A lone arginine is the only positively charged side chain in the site on our target, a Bro-N domain-containing protein. Around it lies a mostly helical surface of aromatic and small nonpolar residues, dotted with acidic ones.

Target sequence: MTNQIQFSAFNFKSSQVRVITDPNQEHWFCGSDVCSILGYTNSRKALQDHCKEAGVTKRYISHSSGRKEAIFINEPNLYRLIIKSRKPEAEKFEAWVFEEVLPQIRKTGKYQAQQQLALPEPPKKYTFDFTEDELQSLVWAWFAFVRGIHTFRYIYPMFQKLGSNIAPEIYGQGFEYSHTAQSAHKILERITKDFDCDPMTNWRVLKHVRGFDPAFKKPTF

Starting binder: DELTEALRELMEAHEQLARAIEHVIRNGLSRDSRRELRRAKERFYRAEGRFARALHEALRRGRRRRQ

A model of the two together, with the target as the first chain:
Amino acid sequence: MTNQIQFSAFNFKSSQVRVITDPNQEHWFCGSDVCSILGYTNSRKALQDHCKEAGVTKRYISHSSGRKEAIFINEPNLYRLIIKSRKPEAEKFEAWVFEEVLPQIRKTGKYQAQQQLALPEPPKKYTFDFTEDELQSLVWAWFAFVRGIHTFRYIYPMFQKLGSNIAPEIYGQGFEYSHTAQSAHKILERITKDFDCDPMTNWRVLKHVRGFDPAFKKPTF
Amino acid sequence: DELTEALRELMEAHEQLARAIEHVIRNGLSRDSRRELRRAKERFYRAEGRFARALHEALRRGRRRRQ
């Protein structure tokens, strides 16, 4: 079984880098493959200039004309090369590490990817059939949830001023759970975009989808 | 007191409604998720009504005591 390292936080043509695993389960990256991806025109010089000797090793690999010697670098040296690259993708990786990953680790003690990073595999898609009544009911449930968020945002200042023990829970429901409403709204807007609002039927609920304010600053009624 | 209890029930119903919506979005509308969504919506509407009544009553009693 071939062990492949996926840098889920670094989606820069990573499938084209040869990787070997040493007995300590540390990963070593083909220096020329890394340099090619990162835009270094002279990979030998880039490796000499930016890598530390302790993280550089030589291995023979299979090649069409026999076995050839290749330079492999450890993970610290990989990062040294990324940081020095002028490729826009490498600059985006640096920014992501310093602006999102490290601050989240400092605040929470761990990192979980919150943004949808481009994964090697496209997202799975599912097709579901809805009756008209089922789709209307889903939209009405979403609107009920939105109305709850507005209620908790409205009452929160009063409970905070009173020093109530429940105020943090109200804040959570009004200000932290809005992401669920926003995410569902994007889906509902997309799947209902060809339907017209009809004030004489249950499709009247579409006015709430079309008029939704994701910042929750406009009243729903 | 009834106002506090009504508010806690409203918050619980709100969380249940969030989970039911997310379940449908993630896994589609099955017999089970359809039933879960309906139950969560009904609980939430009942909790809204209960909270509105409790708030109105608390405000009405407060005005009487202050006057």

The binder has 67 residues and lays two helices against the site, with its E48 pairing with that arginine, R147. Every target residue named here is numbered above 100, and every edit is on the binder. Each mutant is made from the parent sequence, the best design up to that point. Structures and outcomes alike are computed predictions, not measurements.

## Mutant 1: H14I+Y45L

H14 nestles among target F145, G148, I149 and F152, hydrogen bonding to Q173 and the F145 backbone. Y45 rests on A144.

Predicted affinity falls sharply, and the binder cannot be placed reliably. Isoleucine cannot supply histidine's hydrogen bonds, a plausible cause, though Y45L may contribute.

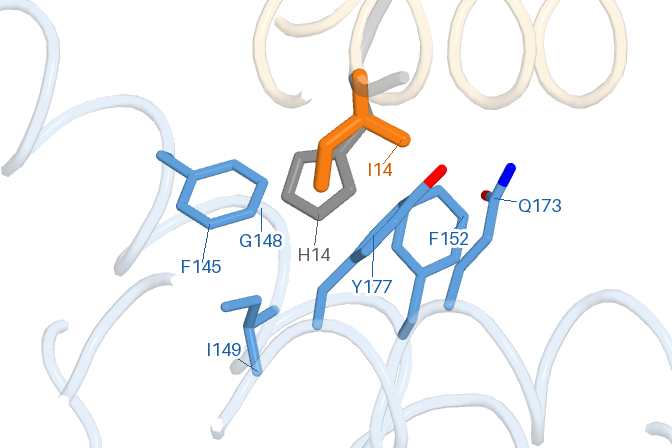
H14I near F145, F152 and Q173, with the old side chain gray, the new one orange and target residues blue. In every panel, a dashed line is a polar contact in that particular model; a bond that most other predictions lack is treated as absent in the text.

## Mutant 2: L17G+F44H

L17 lies against target A144 and F145, while F44 covers A144 and G148.

This mutant is a poorer predicted binder, with no dependable pose. Both edits take hydrophobic cover from the same patch, and glycine may also weaken the first helix.

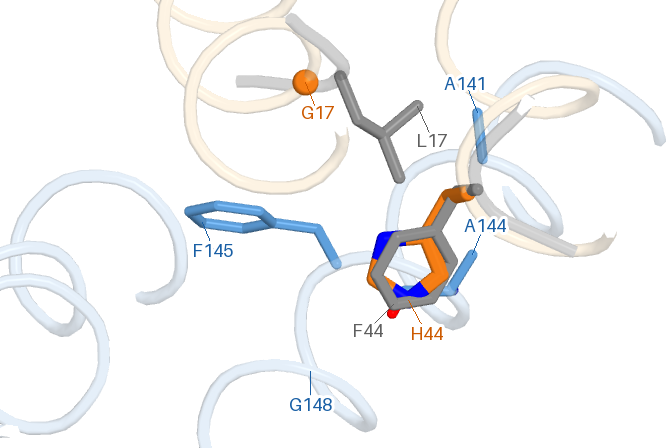
L17G and F44H beside target A141, A144, F145 and G148.

## Mutant 3: I21Y+R34H

I21 touches target A141 and F145, and R34 forms a salt bridge with E134.

The pair comes out ahead in the prediction and enters the parent sequence. Y21 contacts A141, W142 and A184 and hydrogen bonds to the backbone of L138 and W142. H34 trades the salt bridge for packing against F130 and E134 and a hydrogen bond to the E134 backbone. Either set of contacts could explain the gain.

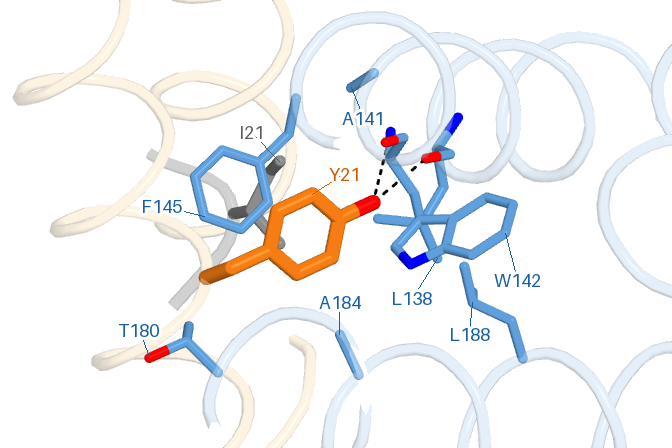
I21Y among target L138, A141, W142, F145 and A184.

## Mutant 4: M11L+E15R+I25L

M11 sits among target F152, E169, I170 and Q173. E15 hydrogen bonds to Q173 and Y177, and I25 touches T180, S183 and A184.

The mutant ranks lower. L11 keeps methionine's neighbours and adds I166, R15 swaps its hydrogen bonds for a salt bridge with E169, and L25 retains only A184. Thinner packing at 25 may be the cost, along with hydrogen bonds lost by binder H34 and K41.

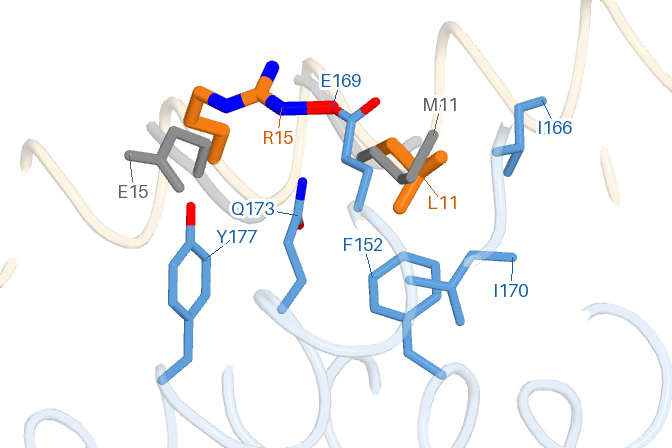
M11L and E15R near target F152, I166, E169, Q173 and Y177.

## Mutant 5: R8E+I25L+R31P+Y45E

R8 grazes target I166, and R31 has no lasting contact. I25 meets T180, S183 and A184, and Y45 lies on A144.

Predicted affinity falls. E45 gains a salt bridge with R147, but L25 again touches only A184, and binder Y21 and H34 lose hydrogen bonding to the target backbone. Proline might also disturb the start of the second helix.

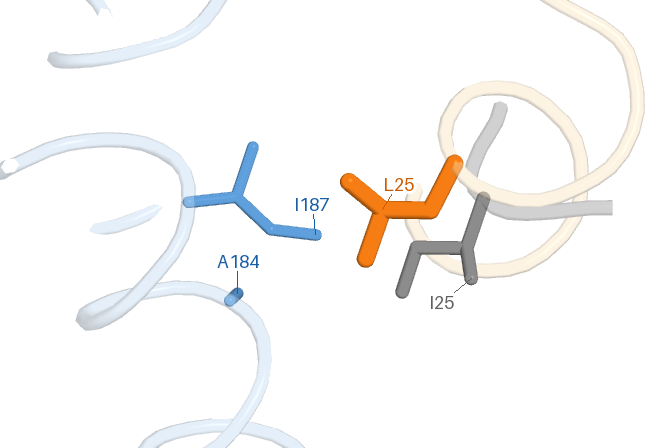
I25L near target A184 and I187, with the old binder laid onto the new pose.

## Mutant 6: T4M+M11L+E15R+L55F

T4 and L55 make no steady contact. M11 occupies the target pocket around F152 and I170, and E15 bonds to Q173 and Y177.

This combination is a better predicted binder and becomes the parent sequence. L11 and R15 behave as in mutant 4, while M4 reaches F159 and I166 and F55 reaches M158. The different outcome probably reflects that added nonpolar contact, the retention of I25, or both.

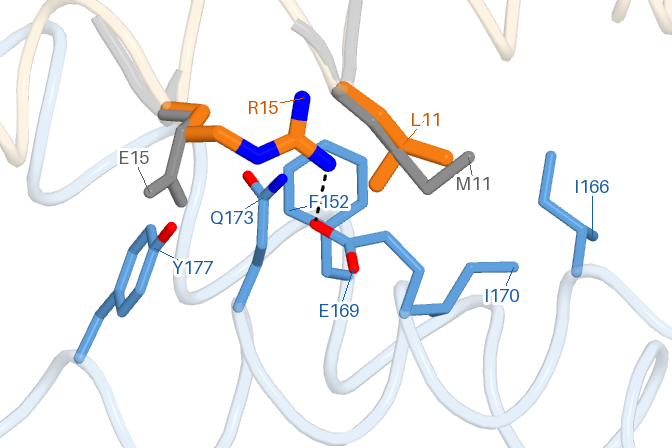
M11L and E15R facing target I166, E169, I170, Q173 and Y177.

## Mutant 7: L11H+Y21M

L11 fills the pocket lined by target F152, I166 and I170. Y21 packs around A141 and bonds to the backbone of L138 and W142.

The edits are predicted to be severely damaging, and no trustworthy pose emerges. A polar ring probably suits the greasy pocket poorly, and methionine lacks tyrosine's hydroxyl, but the effects cannot be separated.

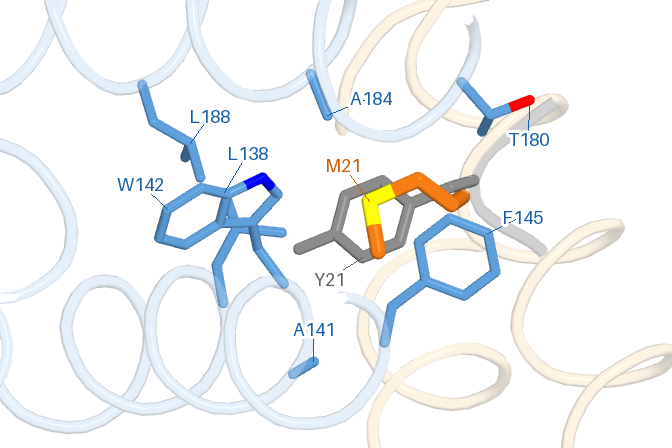
Y21M beside target L138, A141, W142 and A184.

## Mutant 8: Y21V+A52K+H56R

Y21 contacts target L138, A141, W142 and A184, whereas A52 and H56 have no regular partner.

Predicted affinity rises, and all three edits carry forward. V21 touches just A141, but binder V24 now reaches F130 and L138. K52 and R56 both lie against F221, although K52 comes near the like charge of R147. Tyrosine's hydrogen bonds are dispensable here, perhaps because the new packing compensates.

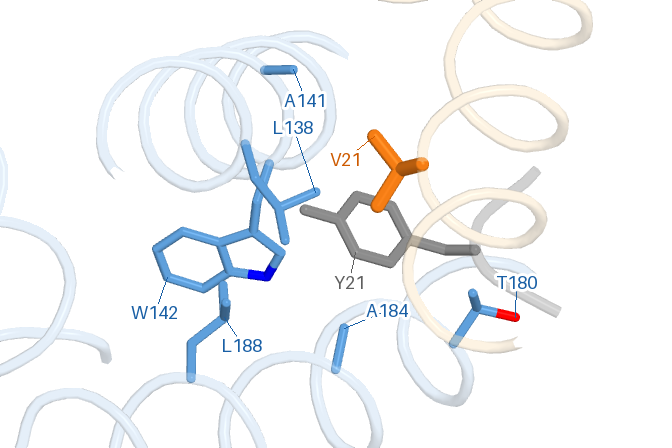
Y21V among target L138, A141, W142 and A184.

## Mutant 9: R15S+I25S+R26E+H34K

R15 pairs with target E169, I25 touches A184, and R26 brushes F128. H34 lies against E134 and hydrogen bonds to S137.

The mutant comes out far behind in the prediction. K34 forms a salt bridge with E134, but S15 only skims Q173 and Y177, and S25 and E26 hold no contact. Binder V21 and V24 lose packing too, suggesting that this end of the helix loosens.

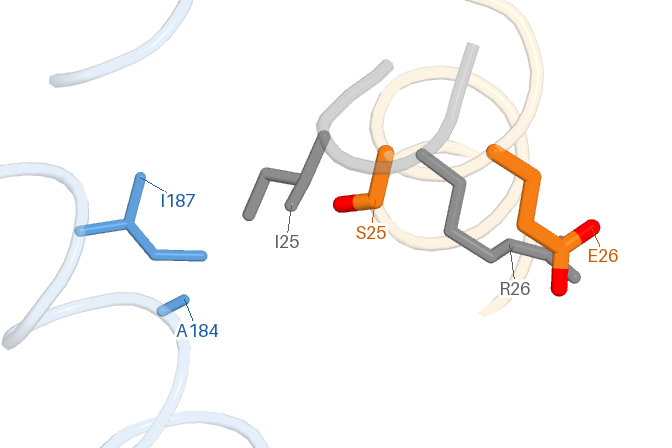
I25S and R26E with target A184 and I187.

## Mutant 10: L11Y+F44D+F51L

L11 sits in the target's F152 pocket, F44 covers A144 and G148, and F51 rests on T151 and I155.

Predicted affinity drops steeply, leaving the pose uncertain. Tyrosine may crowd the pocket, aspartate would put a charge on a nonpolar patch, and leucine offers less surface than the ring it replaces.

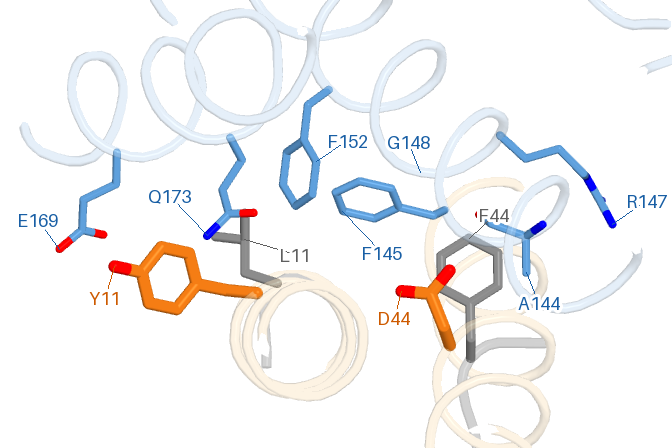
L11Y and F44D near target A144, G148, F152 and Q173.

## Mutant 11: I25L+R61E

I25 touches target A184, and R61 has no stable contact.

Predicted affinity is essentially unchanged, so the parent sequence stays. L25 reaches L138, A184 and I187, while E61 remains unengaged. Leucine packs more widely than in mutants 4 and 5, possibly because its neighbour at 21 is now valine instead of tyrosine.

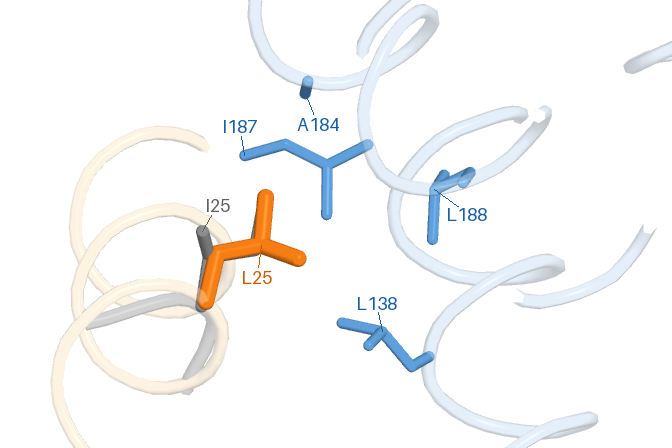
I25L among target L138, A184, I187 and L188.

## Mutant 12: L37F+F51I+R56I

L37 contacts target L138 and A141, F51 contacts T151 and I155, and R56 leans on F221.

The result is a much poorer predicted binder. The pose shifts, with F37 keeping leucine's partners while I51 and I56 lose touch with the target. The isoleucines may lack reach, and the larger ring at 37 may push the binder aside.

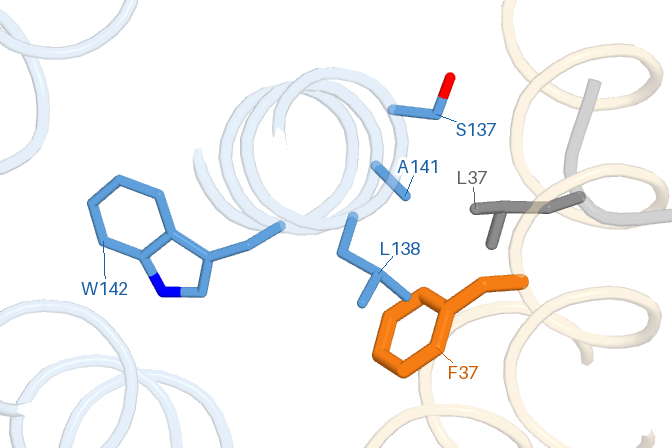
L37F beside target S137, L138, A141 and W142.

## Mutant 13: L11K+H14T+L29Y

L11 and H14 flank target F152, with H14 bonded to Q173 and the F145 backbone. In the binder's loop, L29 touches F130 and E134.

This mutant ranks far lower and has no reliable placement. Burying lysine's charge is probably costly, and threonine may be too short to reach histidine's partners. The role of Y29 is unclear.

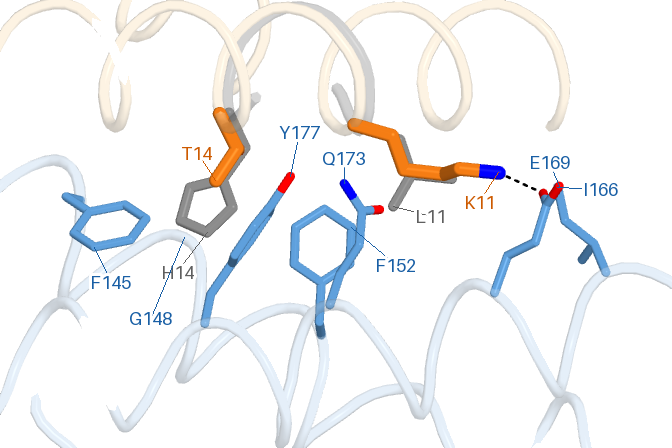
L11K and H14T near target F145, F152, I166 and Q173.

## Mutant 14: L10A+L37V+K52L+R56K

L10 lies on target F152, L37 on L138 and A141, and both K52 and R56 on F221.

Together the edits are predicted to be very damaging. A10, V37 and L52 merely graze F152, A141 and T151, respectively, and K56 has no steady partner. Binder F55 also leaves F221. Shorter side chains seem to sacrifice more than is gained by removing the charge near R147.

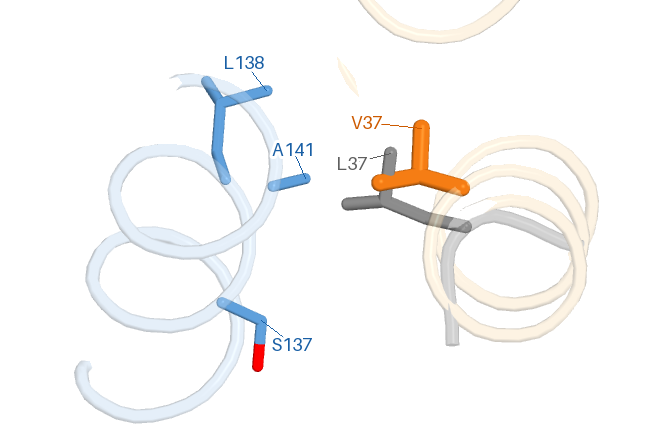
L37V next to target S137, L138 and A141.

## Mutant 15: R15E+V21I+K52A+F55L

These edits all restore starting residues. R15 pairs with target E169, V21 touches A141, K52 touches F221, and F55 lies among I155, M158 and F221.

Predicted affinity falls a long way. I21 adds F145, but E15, while touching Y177, sits near the like charge of E169. A52 and L55 disengage, and binder R56 loses F221. Repulsion and the lost hold on F221 are both likely contributors.

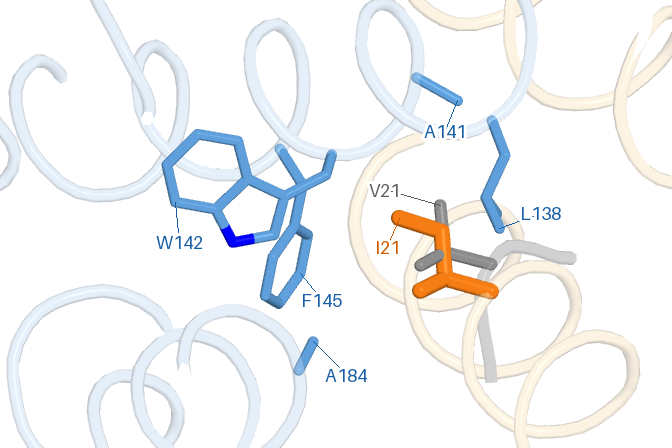
V21I beside target A141, W142 and F145.

## Mutant 16: I25L+F44L

I25 meets target A184, and F44 spans A144 and G148.

The pair comes out far behind in the prediction. L25 touches A184 and I187, L44 keeps only A144, and binder V21 and V24 lose packing. Since I25L is tolerated in mutant 11, F44L is the likelier cause. A flat ring probably covers the backbone exposed at G148 better than leucine can.

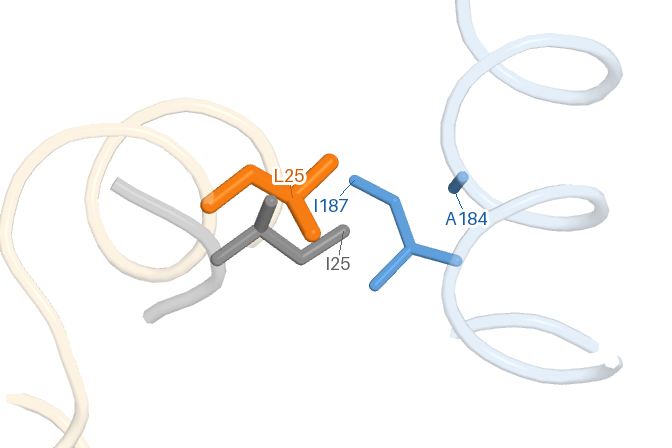
I25L facing target A184 and I187.

## Mutant 17: A18G+R19E+L29V+L59I

A18 contacts target F145 and Y177, and L29 contacts F130 and E134. L59 brushes M158, and R19 has no consistent partner.

The mutant ranks higher and becomes the parent sequence. V29 keeps leucine's partners, G18 only skims F145, and E19 and I59 make no lasting contact. Binder L17 gains A141, and R15 takes over from H14 against Y177. These small rearrangements do not clearly explain the improvement.

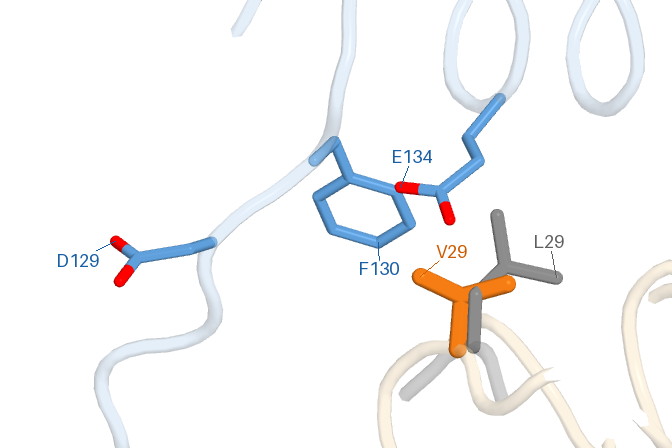
L29V near target D129, F130 and E134.

## Mutant 18: L7K+I25V+F51I

L7 lies against target F159 and I166, I25 against L138, A184 and I187, and F51 against I155.

Predicted affinity falls heavily, with no credible pose to inspect. Lysine would bring charge onto a hydrophobic patch, and the smaller residues at 25 and 51 may leave gaps.

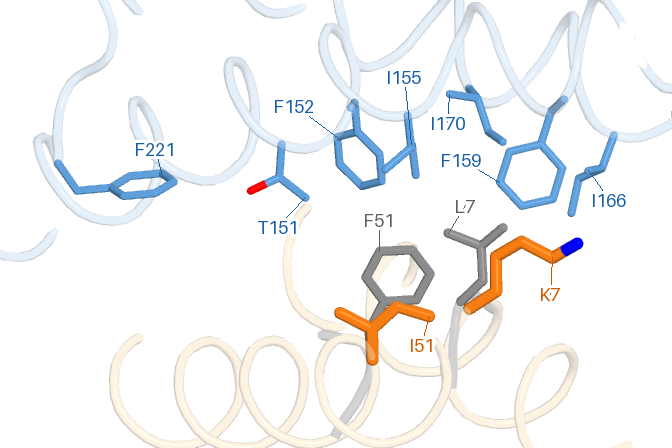
L7K and F51I near target T151, I155, F159 and I166.

## What this target wants

The best design is mutant 17, which also carries the surviving edits of mutants 3, 6 and 8. It is a far better predicted binder than the start, and its interface is modelled with confidence.

Final sequence: DELMEALRELLEAHRQLGEAVEHVIRNGVSRDSHRELRRAKERFYRAEGRFKRAFREAIRRGRRRRQ

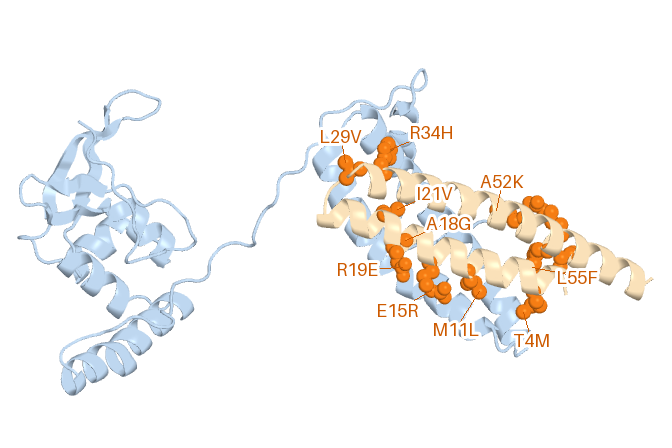
The final complex, with the target pale blue, the binder pale orange and side chains that differ from the start as orange spheres.

The predictions favor a long hydrophobic face with a hydrogen-bonding histidine at its centre, though grouped edits make each position's preference an inference. Binder H14 bonds to target Q173 and the backbone around F145. Leucines at 7, 10 and 11, joined by M4, cover target F152, F159, I166 and I170. L17 and an aromatic F44 suit the shallow surface around A144, with E48 pairing with R147 nearby.

Toward the binder's loop, the predictions favor aliphatic residues at 21, 24, 25, 29 and 37 against the target's F130, L138, A141 and A184. There is some freedom here, as improved designs carry either tyrosine or valine at 21, and leucine can be tolerated at 25. Farther along the second helix, they favor phenylalanines at 51 and 55 against target I155, and long side chains at 52 and 56 that join F55 on F221. Arginine at 15 appears to suit the neighbourhood of E169.

The changes to avoid are those that accompany the large predicted losses: charged or polar residues in the hydrophobic patches, replacement of H14 or F44, and shorter side chains that give up contact with F152, L138 or F221. A new salt bridge at the edge is not predicted to make up for lost packing.